User: The target is a putative pre-16S rRNA nuclease from the FCB group.

Target sequence: MKMNSPGRILGIDYGTKRVGIAVSDPMQIIAQGISTLPNDGTLLKRIGDIISQMSVKEVVIGKPLKLDGKSGESADAVSNFAQRLRNTFHLKVIEWDERFTSTIAHRTQVELGIKKKARRNKENIDKLASQIILQSYLDSPRNS

Starting minibinder: SEERRRAARRLEEAAREFERRAEYYRRRLPDDFNAEALIVFGRVYIEDLREALESGEKSEEEIRRRLEFIEEKAEAILEWLEERVEEKRAQ

Model: All structures and binding outcomes here come from computed models of the complex, not from measurements.

User: In round 1, what does the binder mutation Lys73→Leu do?

Model: The design ranks far worse, so the start remains the running best. Lys73, on binder helix 3, forms a salt bridge with target Asp139, hydrogen-bonds to the Ile29 backbone and rests against Ile29 and Ile30. Leucine can make neither polar link, which may be why no reliable binding arrangement is predicted.

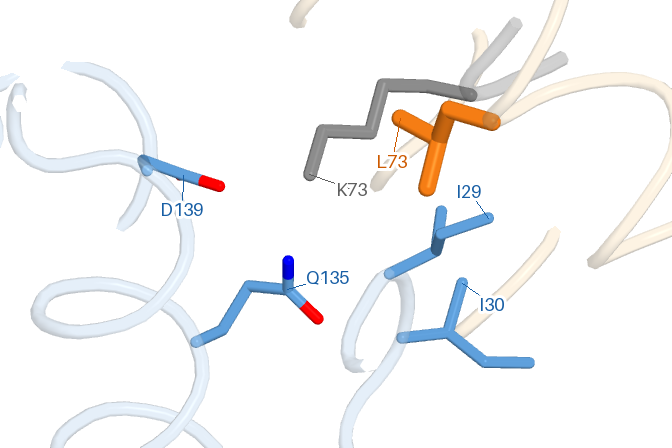
Lys73→Leu near target Ile29, Ile30 and Asp139, with the old side chain gray, the new one orange and target residues blue. Here and below, any dashes link polar atoms that lie close in one sampled model; the text goes by what most predictions agree on, which may be fewer bonds.

User: What about Phe41→Met in round 2?

Model: It ranks about the same and is not kept. On helix 2, Phe41 contacts target Ile104, Ala105, Thr108, Gln131, Ile132 and Gln135. Methionine retains Thr108 and Gln135 and reaches Ile30, while binder Arg84 gains a hydrogen bond to target Gln32. A flexible hydrophobic side chain seems an adequate substitute.

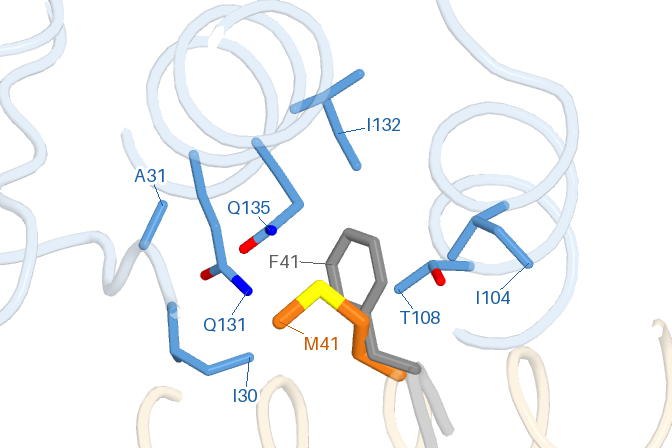
Phe41→Met among target Ile30, Ile104, Thr108 and Gln135.

User: Round 3 tries Glu36→Gln. How does it fare?

Model: The modelled interface improves, making this the running best. Either side chain, on helix 2, only grazes target Leu112. Binder Leu38 replaces Ile77 against target Ile30, and binder Phe41 leaves target Ala105. The mutation removes a negative charge, but the contacts do not explain the gain.

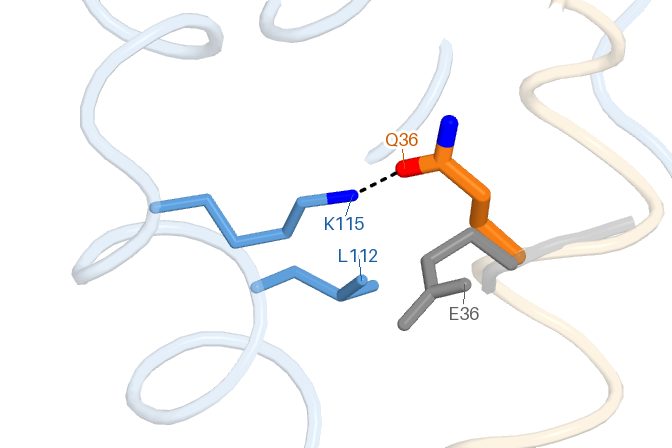
Glu36→Gln beside target Leu112 and Lys115.

User: And Asp48→Phe with Ile77→Phe in round 4?

Model: The pair ranks lower. On helix 2, Asp48 hardly reaches target Arg107, whereas Phe48 lies against Phe100, Thr103, Ile104 and Arg107. On helix 3, Phe77 settles onto target Ile30. However, binder Phe41 loses target Thr108 and Gln131, and binder Tyr45 loses its hydrogen bond to target Asp139. The added bulk may disturb the existing fit.

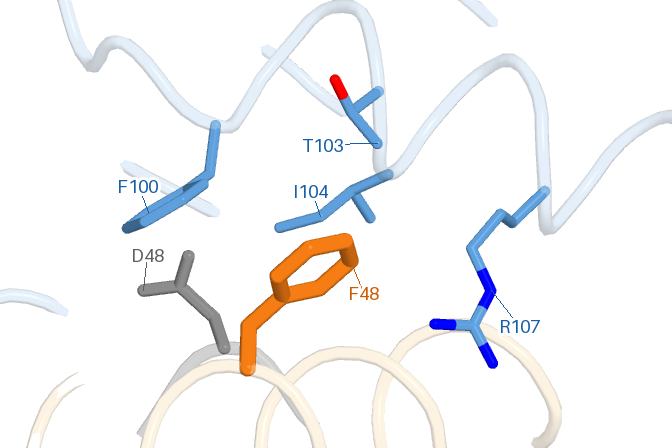
Asp48→Phe near target Phe100, Thr103, Ile104 and Arg107, with the old binder laid onto the new pose.

User: What happens with Phe69→Tyr in round 5?

Model: The modelled interface deteriorates sharply. Phe69, on helix 3, leans on target Asp139, and tyrosine hydrogen-bonds to it instead, while binder Trp80 loses target Ile30. The hydroxyl may crowd a carboxylate already paired with binder Lys73.

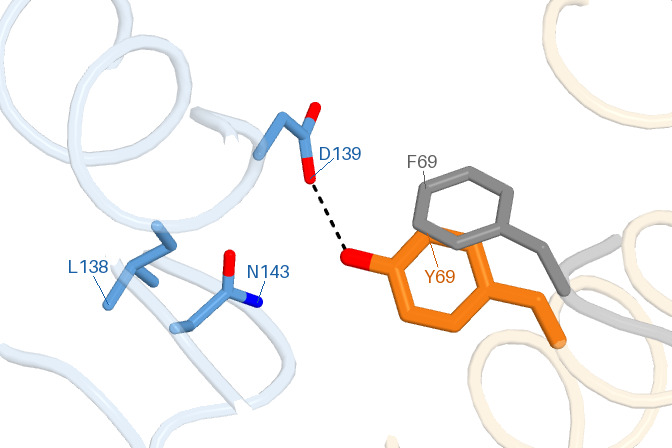
Phe69→Tyr beside target Leu138, Asp139 and Asn143.

User: How does Phe41→Thr do in round 6?

Model: It ranks far lower. The ring's packing against target Ile104, Thr108, Gln131, Ile132 and Gln135 gives way to a hydrogen bond with Gln131. Since methionine is tolerated, this site probably needs hydrophobic bulk, which the short, polar threonine lacks.

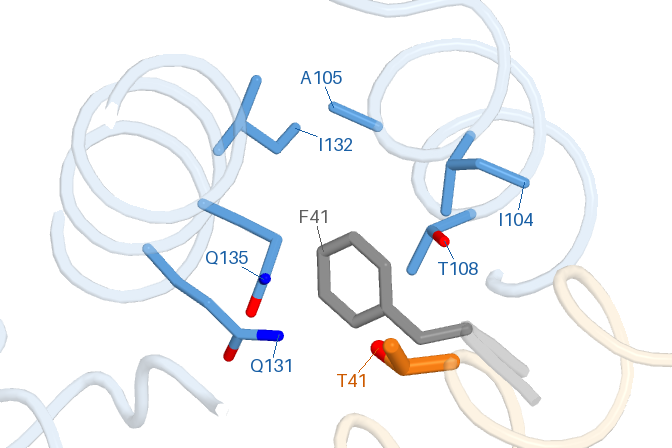
Phe41→Thr among target Ile104, Thr108, Gln131 and Ile132.

User: Round 7 combines Gln36→Glu and Ile77→Thr. What follows?

Model: This ranks worse than the running best. The restored glutamate touches target Leu112, position 77 still only brushes target Ile30, and binder Phe69 loses target Asp139. The result fits the earlier preference for Gln36, although threonine may contribute.

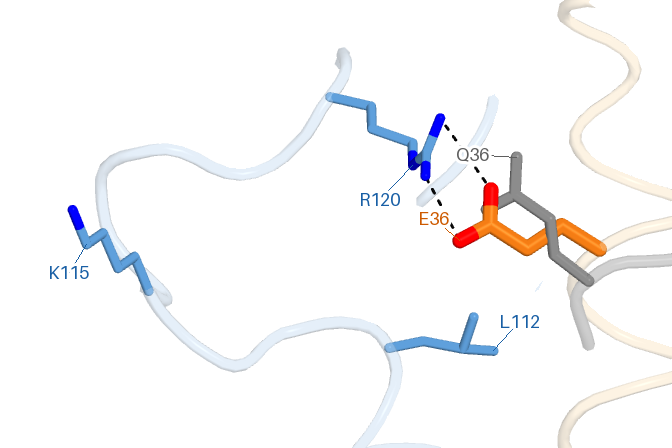
Gln36→Glu near target Leu112, Lys115 and Arg120.

User: What of Trp80→Phe in round 8?

Model: The design ranks lower. Both rings, on helix 3, contact target Ile30 and Gln32. Elsewhere, binder Glu51 loses its salt bridge to target Arg107, and binder Val40 leaves target Leu112. The larger ring may help seat the whole binder.

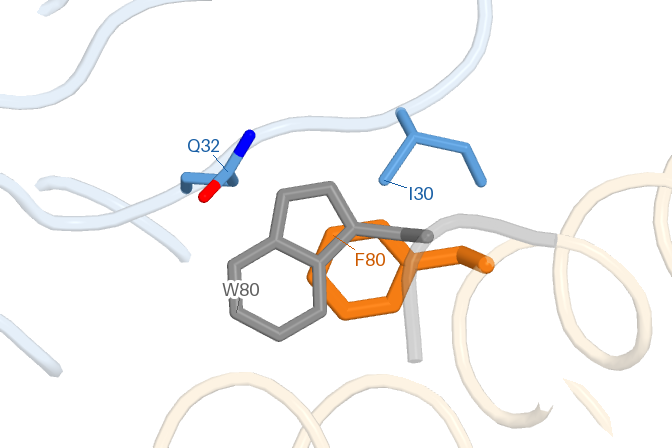
Trp80→Phe against target Ile30 and Gln32.

User: And Val40→Ser in round 9?

Model: The ranking is essentially unchanged, and valine stays. Val40, on helix 2, meets target Thr108, Glu111 and Leu112, while serine keeps only Leu112. That packing appears dispensable.

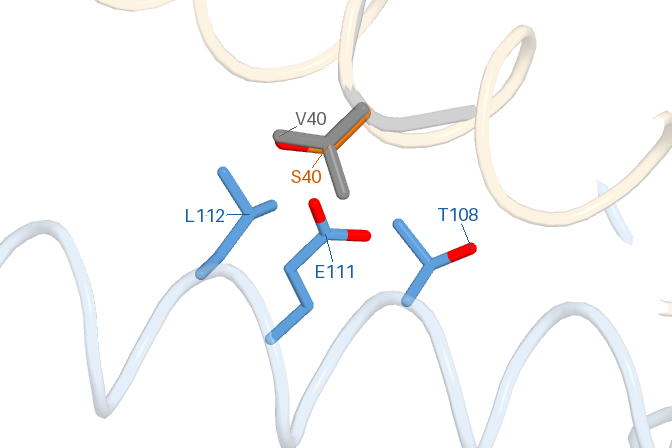
Val40→Ser beside target Thr108, Glu111 and Leu112.

User: Round 10 brings Ala76→Tyr. How does it compare?

Model: It ranks much worse. Ala76, on helix 3, sits against target Ile29, and tyrosine extends to Asp25 and Ile30 as well. Despite the added contact, a large ring probably fits poorly where the helix runs close to this target loop.

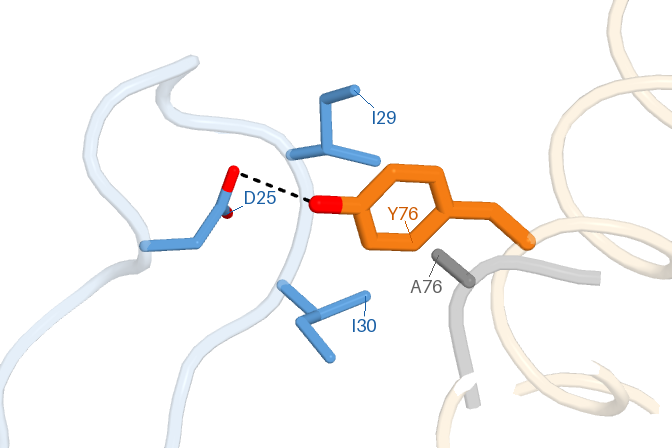
Ala76→Tyr near target Asp25, Ile29 and Ile30.

User: What do Asn34→Ser and Lys73→Leu do in round 11?

Model: Together they rank far lower, with no dependable placement of the binder. In the running best, Asn34 on helix 2 touches target Gln32 and hydrogen-bonds to the Gly33 backbone, while binder Lys73 links target Ile29 and Asp139. Lys73→Leu alone has a similar effect, so serine cannot be judged.

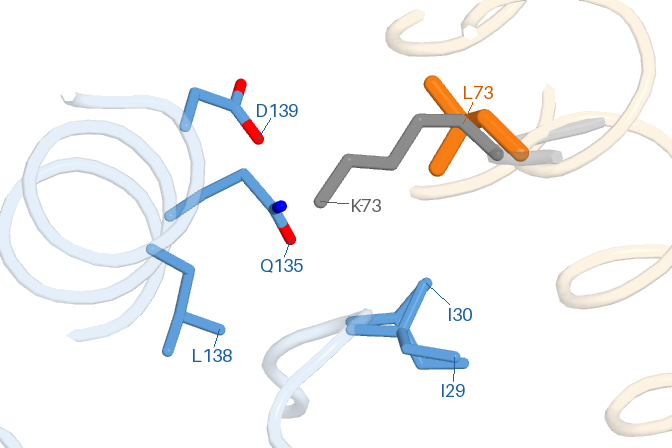
Lys73→Leu near target Ile29 and Asp139, with the variant laid onto the earlier design's pose.

User: And Val44→Met with Lys73→Asn in round 12?

Model: The modelled interface deteriorates severely, and the binder's position is again uncertain. Val44, on helix 2, normally rests on target Arg107. Asparagine is polar but lacks lysine's reach and charge, so the change at 73 is the likelier cause, though methionine is not tested alone.

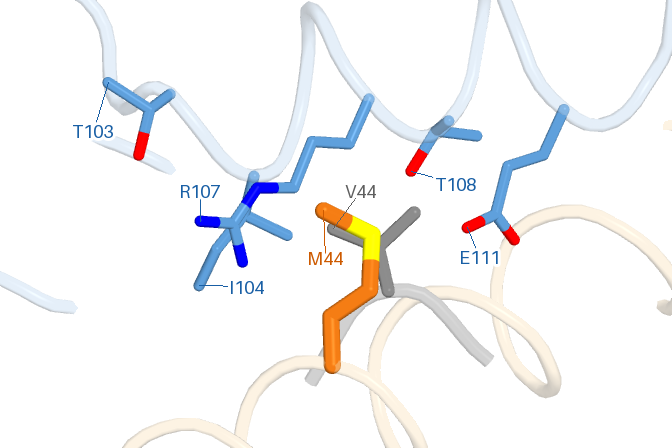
Val44→Met near target Ile104, Arg107 and Thr108.

User: Round 13 pairs Asp32→Asn with Phe33→Leu. What is the result?

Model: The pair ranks higher and joins the running best. Binder loop position 32 has no lasting target contact either way. On helix 2, Leu33 keeps target Asn124 but gives up Leu128. Binder Asn34 gains a backbone hydrogen bond with target Gln131, and binder Leu38 reaches target Gln135, though binder Val40 and Phe41 lose some packing. Less charge or less bulk may let this end settle differently.

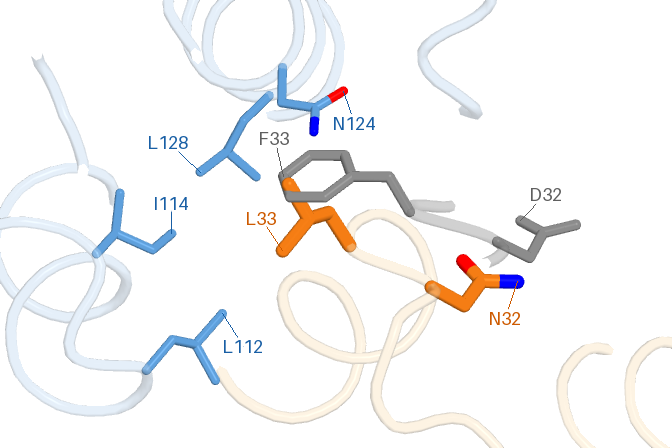
Phe33→Leu and Asp32→Asn with target Leu112, Asn124 and Leu128.

User: How about Leu38→Val and Trp80→Leu in round 14?

Model: They rank far worse. On helix 2, Val38 keeps target Ile30 but loses Gln135, while binder Leu80 still meets target Ile30 and Gln32. Binder Asn34 loses its bond to the target Gly33 backbone. Shrinking both side chains may weaken support along the target strand.

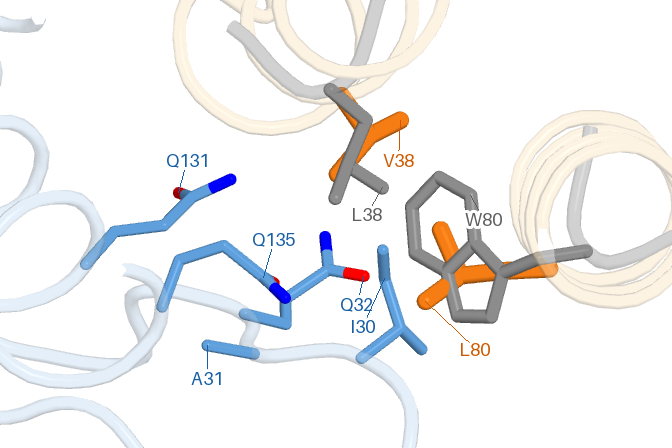
Leu38→Val and Trp80→Leu near target Ile30, Gln32 and Gln135.

User: What comes of Ile70→Val and Glu72→Leu in round 15?

Model: The modelled interface improves, and both helix 3 mutations carry forward. Neither original residue steadily contacts the target in the preceding design, nor does Val70, but Leu72 lies against target Ile29. Binder Tyr45 also gains a hydrogen bond to target Gln135. Covering a hydrophobic loop residue with leucine plausibly helps, although neither mutation is isolated.

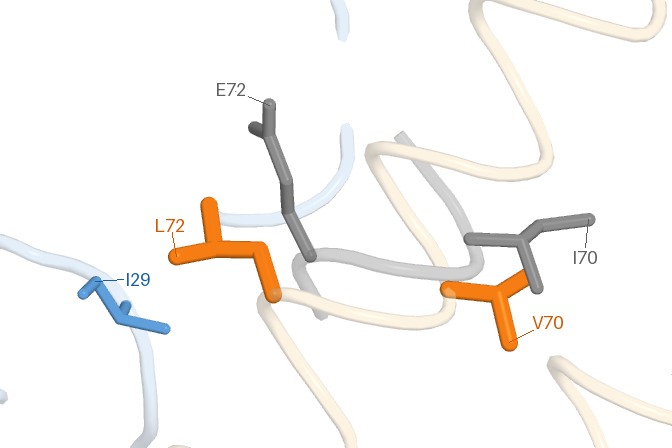
Glu72→Leu and Ile70→Val with target Ile29.

User: Round 16 tries Leu33→Ser and Gln36→Met. How do they fare?

Model: The variant ranks lower. Binder Leu33 and Gln36 now rest on target Asn124 and Leu112 respectively, and their replacements only skim those residues. Binder Phe41 also trades target Ile104 for Thr108. Looser packing at this end of helix 2 may be responsible.

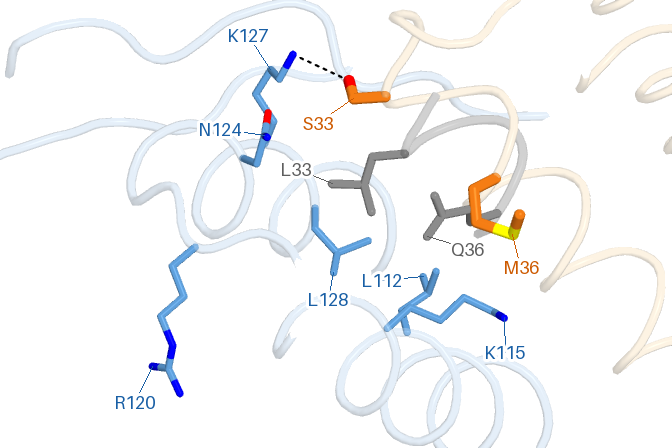
Leu33→Ser and Gln36→Met near target Leu112, Lys115, Asn124 and Lys127.

User: And Leu38→Asn with Glu54→Arg in round 17?

Model: The modelled interface deteriorates greatly. Position 38 exchanges packing on target Ile30 for a hydrogen bond to Gln131, and binder Leu72 and Ala76 both lose target Ile29. Position 54, on helix 2, has no stable target contact either way, so suspicion falls on the lost leucine, without proof.

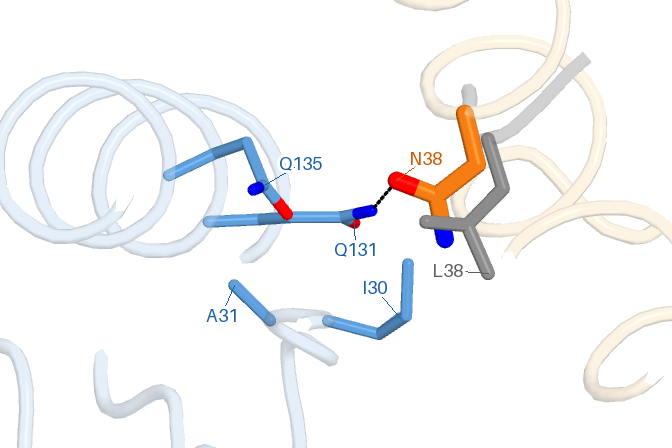
Leu38→Asn among target Ile30, Gln131 and Gln135.

User: What does Asn34→Gln do in round 18?

Model: It ranks far worse. Asparagine hydrogen-bonds to the target's Gly33 backbone and Gln131. Glutamine touches both and makes a backbone hydrogen bond with Gln131, but loses the Gly33 bond and the Gln32 contact. An extra methylene probably puts the amide out of register with the strand.

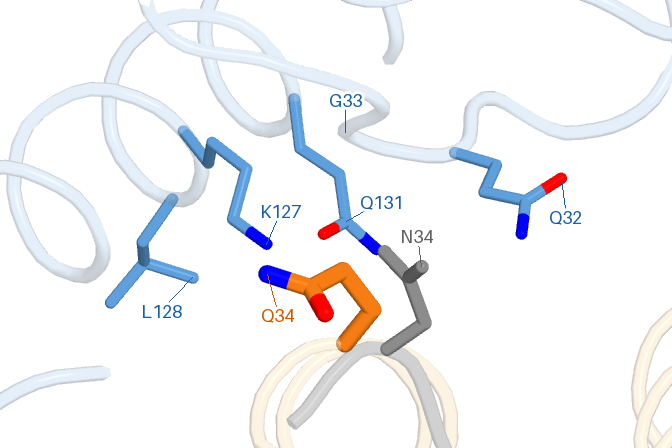
Asn34→Gln beside target Gln32, Gly33 and Gln131.

User: How does Val44→Asn compare in round 19?

Model: It ranks about level, so valine remains. Asparagine keeps the contact with target Arg107 and adds a hydrogen bond to Thr108, while binder Asn34 loses its bond to target Gln131 and binder Phe41 its packing there. The gains and losses may cancel.

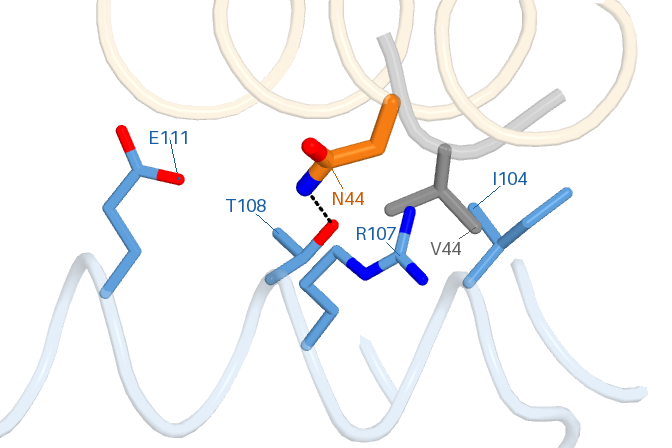
Val44→Asn near target Arg107 and Thr108.

User: Which design is best overall, and what does this target want?

Model: The round 15 design ranks far better than the start and has a confidently predicted interface. It carries Asp32→Asn, Phe33→Leu, Glu36→Gln, Ile70→Val and Glu72→Leu.

Final sequence: SEERRRAARRLEEAAREFERRAEYYRRRLPDNLNAQALIVFGRVYIEDLREALESGEKSEEEIRRRLEFVELKAEAILEWLEERVEEKRAQ

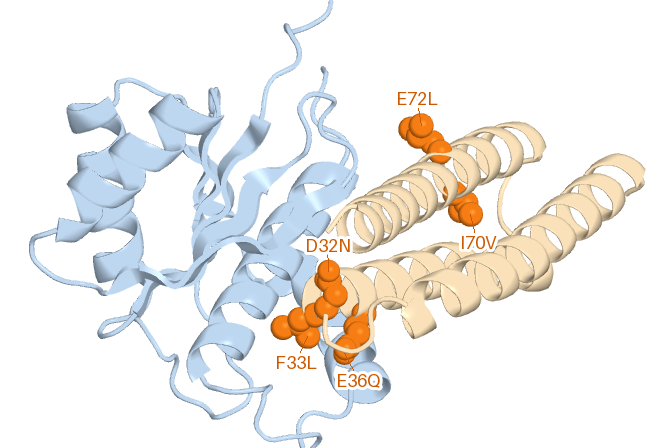
The final complex, with the target pale blue, the binder pale orange and side chains that differ from the start as orange spheres.

The predictions favor precisely placed polar anchors on the binder: a long, positive Lys73 linking target Asp139 and the Ile29 backbone, and a short amide at Asn34 for the target Gly33 backbone. Binder Tyr45 and Glu51 add polar links but are never mutated.

Around these, they favor hydrophobic binder residues: phenylalanine or methionine at 41 against the target helices, Leu38 and Trp80 over target Ile30, Phe69 beside target Asp139, and a small Ala76, probably with Leu72, at target Ile29. Glutamine is preferred to glutamate at binder position 36, while 40 and 44 tolerate small polar residues.

The models argue against replacing the binder's Lys73, lengthening Asn34, putting a large ring at 76, or trading packing for a hydrogen bond at 41, 69 and probably 38.